The target was an archaeal thioredoxin: MVFQELVTDLDLSNHDNFVKNDFSVVHYFSDAKMDCLCVLPIFEGIAEEFNGKAQFGKVNIEEAEDVAKKHKVLRVPSILFFKKGNVIDRIEKFNSEDALRDKISCLL

The starting binder was a nanobody, numbered sequentially along its chain: EVQLVESGGGLVQTGDSLRLSCAASGSLGTIRLGAWFRQAPGKQRELVARVDGVGKAHYADFAKVRFTISRDTAKQTVYLQMSSLRPEDTAVYYCAVFTRSGPYWGQGTQVTVSS

Binding was never measured; every structure and outcome here came from computational prediction.

## Round 1: H58N

Next to the starting design, which served as the first template, the H58N variant was predicted to bind the target about equally well. In the binder's CDR2, H58 had formed hydrogen bonds with target D31 and E63, whereas the shorter asparagine only grazed them. Those bonds apparently added little, and the template kept H58.

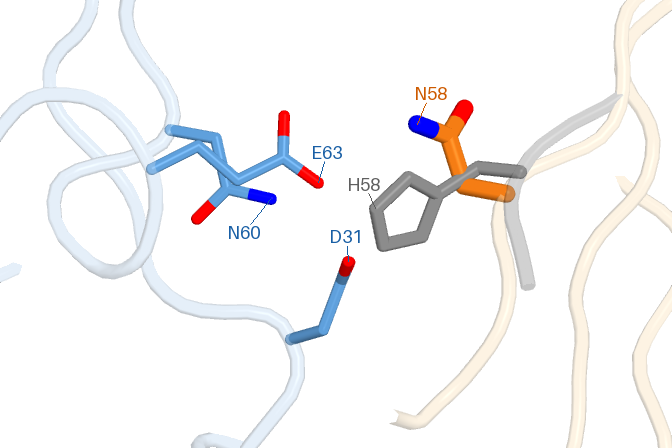
H58N near target D31, N60 and E63, with the old side chain in gray, the new one in orange and target residues in blue. These views use one predicted model apiece and draw its polar contacts as dashes; the discussion ignores those that don't recur across predictions.

## Round 2: T30P

In the T30P variant, the binder's predicted hold on the target was stronger. T30, in CDR1, had made no lasting contact, while proline rested against target M1 and F3. Elsewhere, binder F98 lost its contact with target P41. The new nonpolar contacts may explain the gain, and proline may also have steadied the loop by restricting its backbone. This variant became the template.

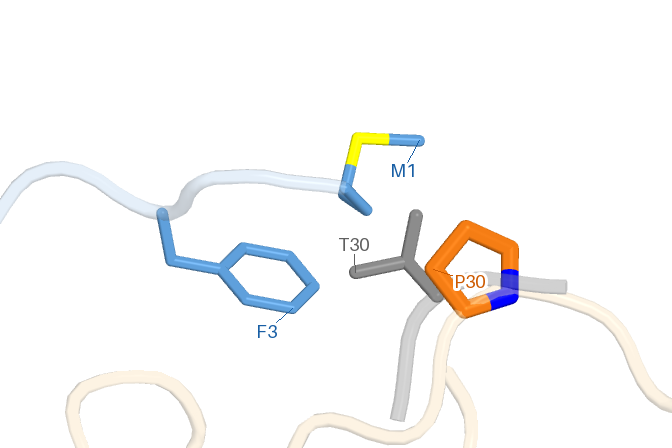
T30P beside target M1 and F3.

## Round 3: R50Q

Computationally, the binder carrying R50Q bound very unfavorably compared with the template. R50, in CDR2, had lain against target F29 and D31 and formed a salt bridge with D31. With the shorter, neutral glutamine, the binder could not be placed reliably on the target, so there were no new contacts from which to read a cause. The substitution was dropped.

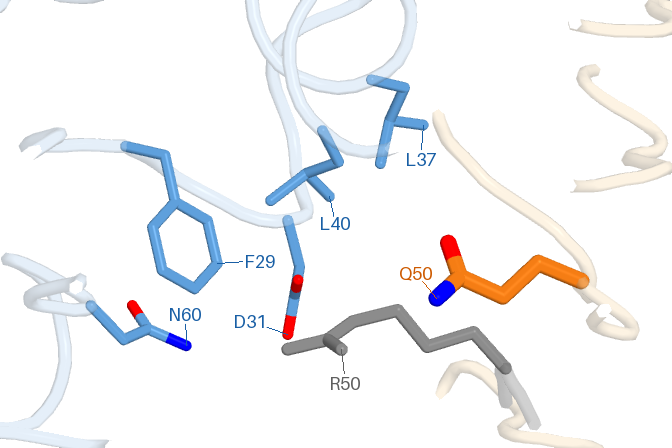
R50Q with target F29, D31, L37, L40 and N60.

## Round 4: I31H and R32Y

The takeaway for I31H with R32Y was that predicted binding improved. In the template's CDR1, I31 had only brushed target F3, while R32 had contacted target F3, P41 and E44 and formed salt bridges with E44 and E48. Afterward the two positions traded roles. H31 lay along the target helix at E44, G45 and E48 and hydrogen-bonded to both glutamates, while Y32 had no consistent partner. Binder F98 also regained target P41, and binder R100 lost its salt bridge to target E49.

Histidine offers a flat ring and hydrogen bond donors together, which plausibly suited this acidic stretch, although neither substitution was tested alone. Both entered the template.

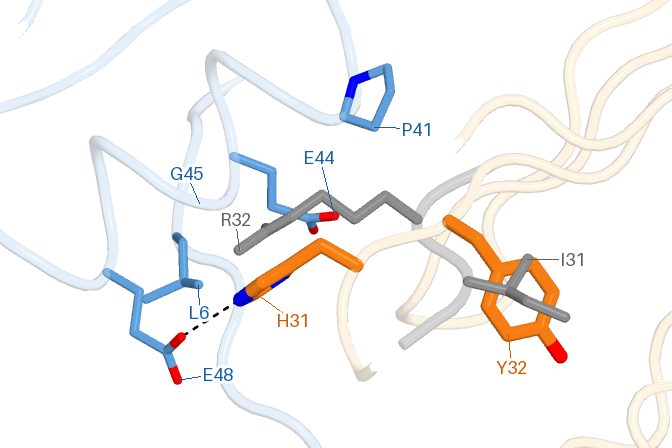
I31H and R32Y near target P41, E44, G45 and E48, with the old binder laid onto the new pose.

## Round 5: R50V and F98L

The predicted affinity for R50V with F98L marked a decline from the template. Valine gave up the arginine's contacts with target F29 and D31. In CDR3, F98 had covered target M34, L37, C38 and P41, whereas leucine reached only M34 and L37. Binder L33 gained target P41, and binder L47 lost target D31. Thinner coverage of the hydrophobic patch was a reasonable explanation, but it could not be separated from the effect of valine. Neither substitution was kept.

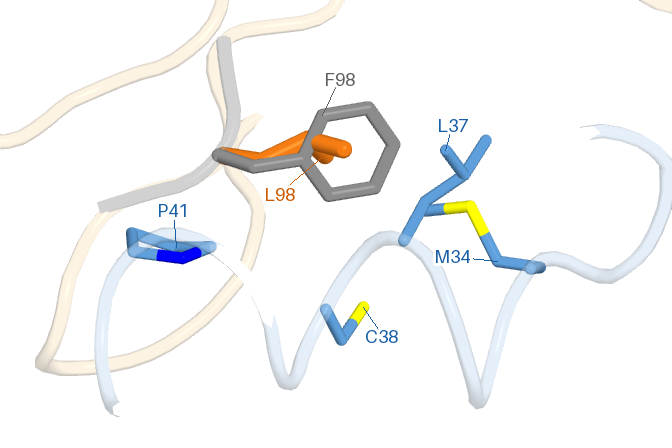
F98L against target M34, L37, C38 and P41.

## Round 6: S101A

With S101A, the modelled binder held the target about as firmly as the template did. Neither serine nor alanine at this CDR3 position made lasting contact with the target, so removing the hydroxyl probably took nothing from the interface. The template kept S101.

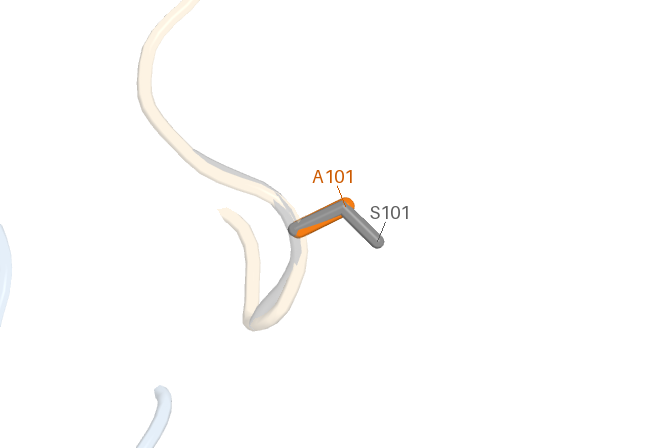
S101A, with no target residue close enough to be drawn.

## Round 7: G53K and F98Y

Next to the template, the variant with G53K and F98Y was predicted to bind far worse. In CDR2, G53 had only skimmed target F3 and E44, and lysine settled against F3. Y98 retained target L37, C38 and P41 but lost M34, while binder D52 came close to the like-charged target E5. A hydroxyl may have been unwelcome on the nonpolar patch, and the neighboring acids may have repelled each other, but each substitution's share was unknown. Both were discarded.

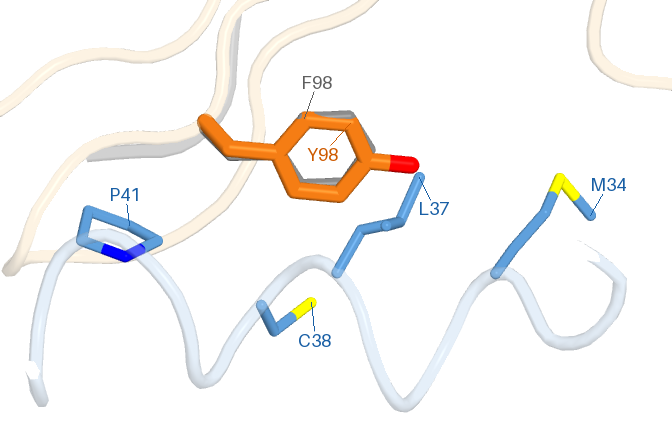
F98Y with target M34, L37, C38 and P41.

## Round 8: F98N and T99I

In the variant with F98N and T99I, the binder's computed hold on the target was much weaker. In the template's CDR3, F98 had spanned target M34, L37, C38 and P41, and T99 had just reached P41. The variant yielded no trustworthy binding arrangement. Exchanging an aromatic ring for a small polar amide would be expected to cost hydrophobic contact, though T99I could also have contributed. The template stayed as it was.

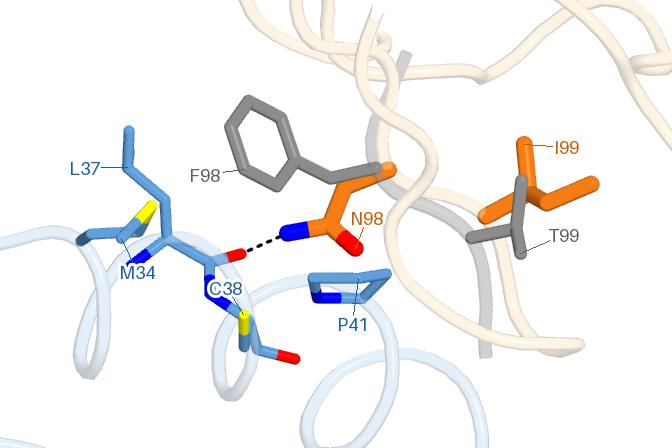
F98N and T99I near target M34, L37, C38 and P41.

## Round 9: R50Y

Computationally, the binder carrying R50Y bound comparably to the template. Tyrosine replaced the salt bridge to target D31 with a hydrogen bond, and lay against target D31 and L37 instead of F29 and D31. Binder L33 also picked up target P41. A positive charge therefore seemed unnecessary at position 50, so charge loss alone could not account for the glutamine result. R50 was retained.

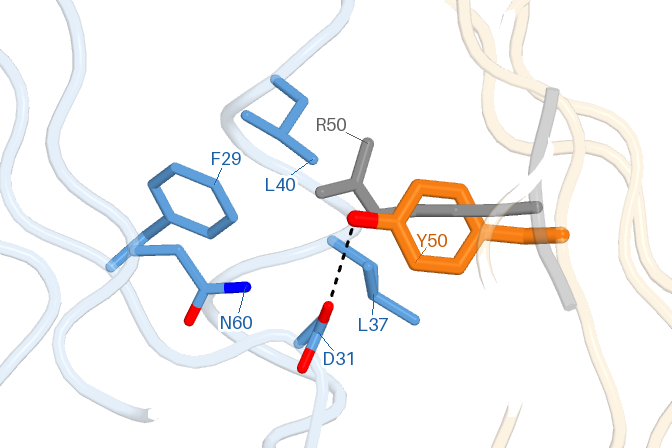
R50Y among target F29, D31, L37, L40 and N60.

## Round 10: L28I and G34L

For L28I with G34L, the takeaway was that predicted binding improved. Neither CDR1 position made steady contact with the target before or after. Elsewhere, binder R50 stopped resting against target D31, though their salt bridge remained. The contacts did not explain the gain; an indirect effect on the shape of the loop was one possibility. Both substitutions were carried into the template.

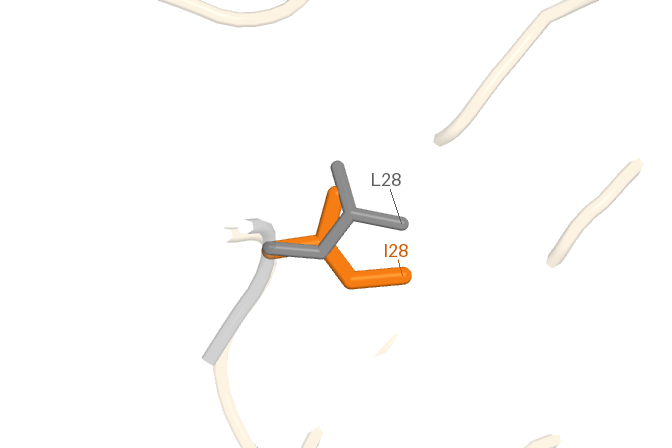
L28I, with no target residue near enough to appear.

## Round 11: Y32F

The predicted affinity for Y32F showed no real departure from the template. Both rings made only glancing contact with target P41 and E44, which suggested that the tyrosine hydroxyl mattered little. Binder H58 gained hydrogen bonds to target D31, N60 and E63 without evident benefit, in keeping with round 1. The template kept Y32.

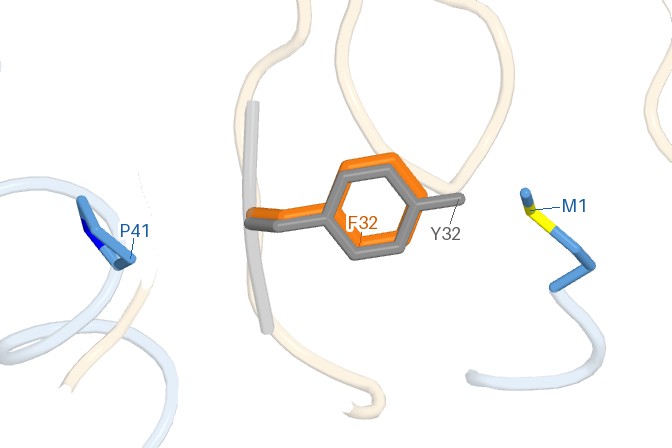
Y32F near target M1 and P41.

## Round 12: H31W and F98W

With H31W and F98W, the modelled binder held the target far less firmly. W31 kept the histidine's contacts with target P41, E44, G45 and E48 and added L6, but it lost the hydrogen bond to E44 while keeping the one to E48. W98 covered the same target residues as F98. Binder R50 settled back against target D31, and binder H58 hydrogen-bonded to target D31 and E63.

Added contacts thus did not guarantee a better prediction. The lost bond or a poor fit of either bulky ring might have been responsible, but the contacts left this unsettled. Neither substitution was kept.

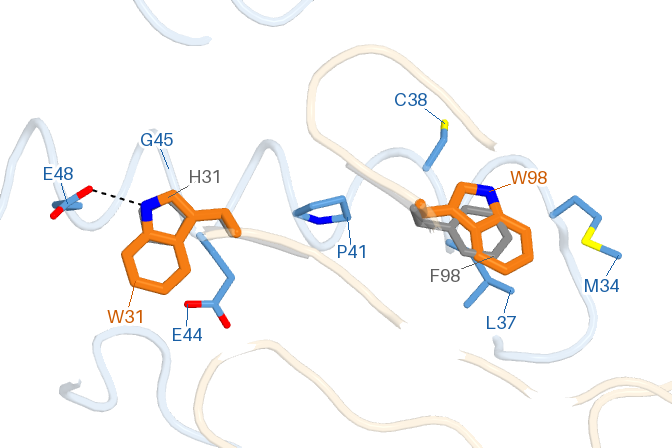
H31W and F98W along target M34, L37, C38, P41, E44, G45 and E48.

## Round 13: Y32E and R100M

Next to the template, the variant with Y32E and R100M was expected to bind far worse. In CDR3, R100 had lain against target P41 and G45 and formed a salt bridge with E97, despite the nearby positive charge of target R101. Methionine touched target I42 and E97 but could not form that bridge. Binder E32 only grazed target P41, binder V54 gained target F3, and binder H31 lost its hydrogen bond to target E44.

Removing a positive charge and adding a negative one probably suited this acidic surface poorly, although the two effects were not separated. The pair was dropped.

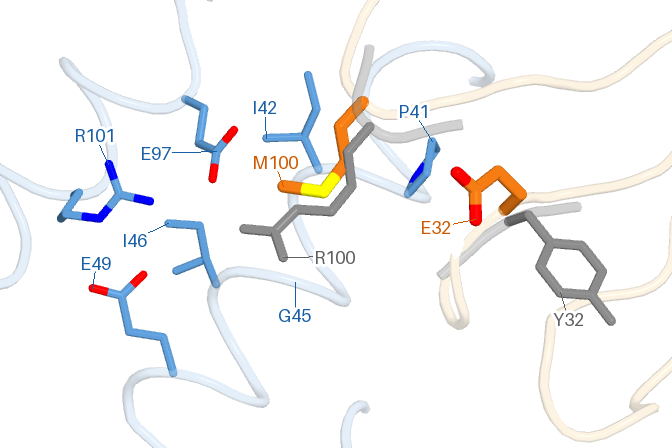
R100M and Y32E, with target residues including P41, I42, G45, E97 and R101.

## Round 14: L33A and R100Y

In the variant with L33A and R100Y, the binder's predicted hold was much weaker than the template's. L33, in CDR1, had leaned on target L40, and the small alanine lost that contact. Y100 lacked the salt bridge and only brushed target P41, I42 and E97. Again binder V54 gained target F3, and binder H31 lost its bond to target E44. A hydrophobic contact and a charge pair had gone together, and either could have mattered. The template was unchanged.

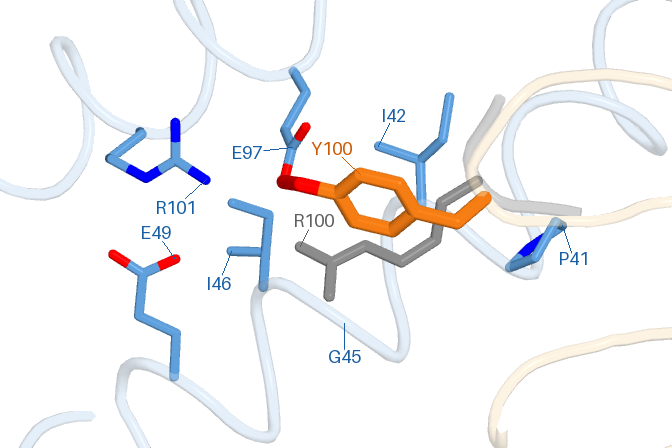
R100Y, with target residues including P41, I42, G45, E97 and R101.

## Round 15: H58K

Computationally, the binder carrying H58K bound comparably to the template. H58 had made only marginal contact with target D31 in this template, while lysine formed a salt bridge with target E63. Charged groups give up favorable interactions with water when they pair, which may have offset any benefit. H58 stayed.

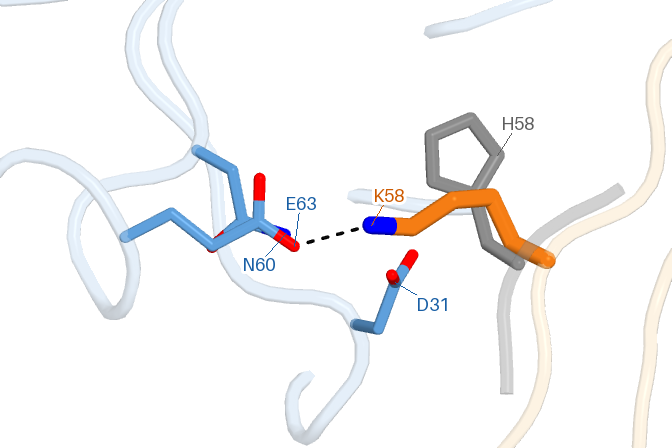
H58K near target D31, N60 and E63.

## Round 16: R50D

The takeaway for R50D was that predicted binding held steady. The salt bridge with target D31 gave way to two negative charges close together. Meanwhile binder L33 shifted from target L40 to L37, and binder H58 came to rest on target D31. These adjustments may have compensated, but tolerance of a charge reversal suggested that the bridge was dispensable. It also left the large loss with glutamine unexplained. The template kept R50.

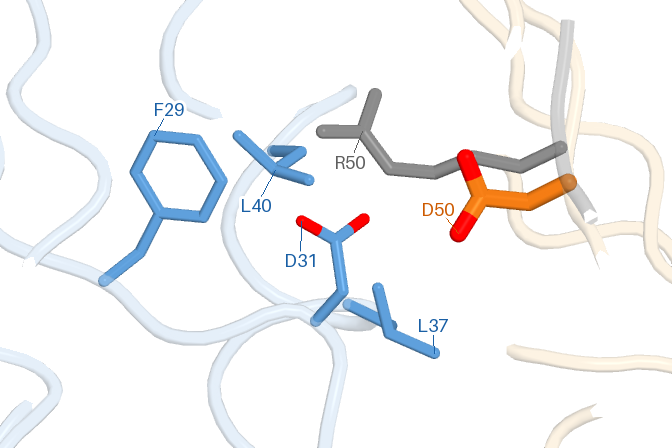
R50D with target F29, D31, L37 and L40.

## Round 17: K56N

The computed affinity for K56N showed no appreciable departure from the template. K56, in CDR2, had formed salt bridges with target E5 and D9, whereas asparagine hydrogen-bonded to E5. A neutral polar contact apparently served about as well as the charge pairs. The substitution was not carried forward.

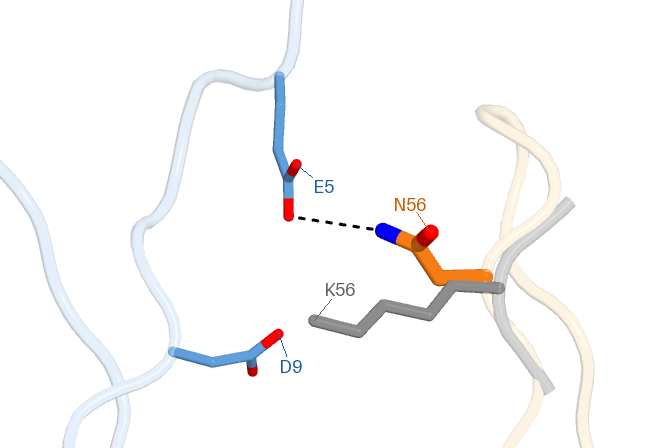
K56N beside target E5 and D9.

## Round 18: R100Y

With R100Y alone, the modelled binder held the target less firmly. The arginine's close contact with target P41 and G45 and its bridge to E97 gave way to faint contacts with P41, I42 and E97. Binder V54 gained target F3, and binder H58 hydrogen-bonded to target D31 and E63, without making up the difference.

This round isolated the value of R100, which probably lay in its combination of reach and charge. The loss was smaller than in round 14, on the same template, implying that L33A had added to the damage there. R100 was retained.

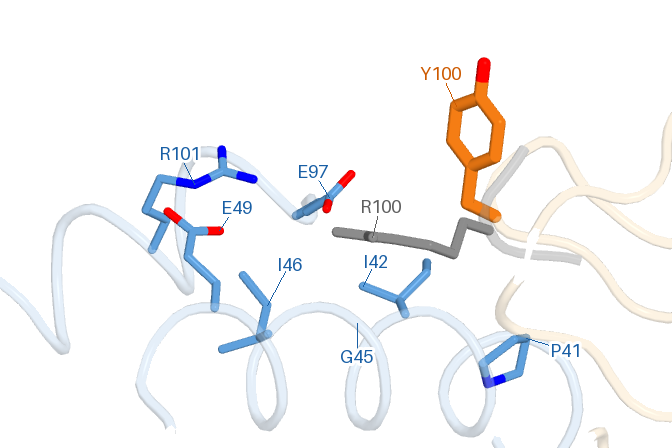
R100Y near target P41, I42, G45, I46, E49, E97 and R101.

## The final design and what the target favored

The best design was the template from round 10, carrying L28I, T30P, I31H, R32Y and G34L. It was predicted to bind far better than the starting nanobody, and its interface was modelled with confidence.

Its sequence was: EVQLVESGGGLVQTGDSLRLSCAASGSIGPHYLLAWFRQAPGKQRELVARVDGVGKAHYADFAKVRFTISRDTAKQTVYLQMSSLRPEDTAVYYCAVFTRSGPYWGQGTQVTVSS

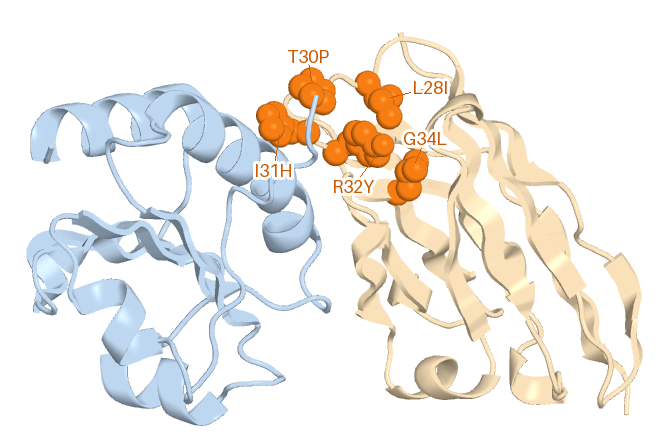
The whole final complex, with the target in pale blue, the binder in pale orange and the side chains that differ from the start as orange spheres.

The predictions favored a binder that covered the target's hydrophobic patch and met the acidic residues beside it. Phenylalanine at binder position 98 spanned target M34, L37, C38 and P41, flanked by binder F37, P103 and W105, which were never varied. Every variant that replaced F98 fared worse, although each carried a second substitution. The predictions also favored leucine at binder position 33 against target L40, arginine at 100 reaching target E97, and histidine at 31, introduced with Y32, bonding to target E44 and E48.

All the predicted gains came from CDR1. They included P30, whose early contacts were not part of the final interface, and the pair I28 and L34, which seemed to act indirectly. Binder positions 56 and 58 tolerated the polar replacements tried, and position 50 accepted tyrosine or aspartate but not glutamine, so a salt bridge alone was a poor guide to importance. The predictions argued against losing R100 or trimming L33 and, less certainly, against smaller, more polar or bulkier side chains at 98, tryptophan at 31 and a negative charge at 32.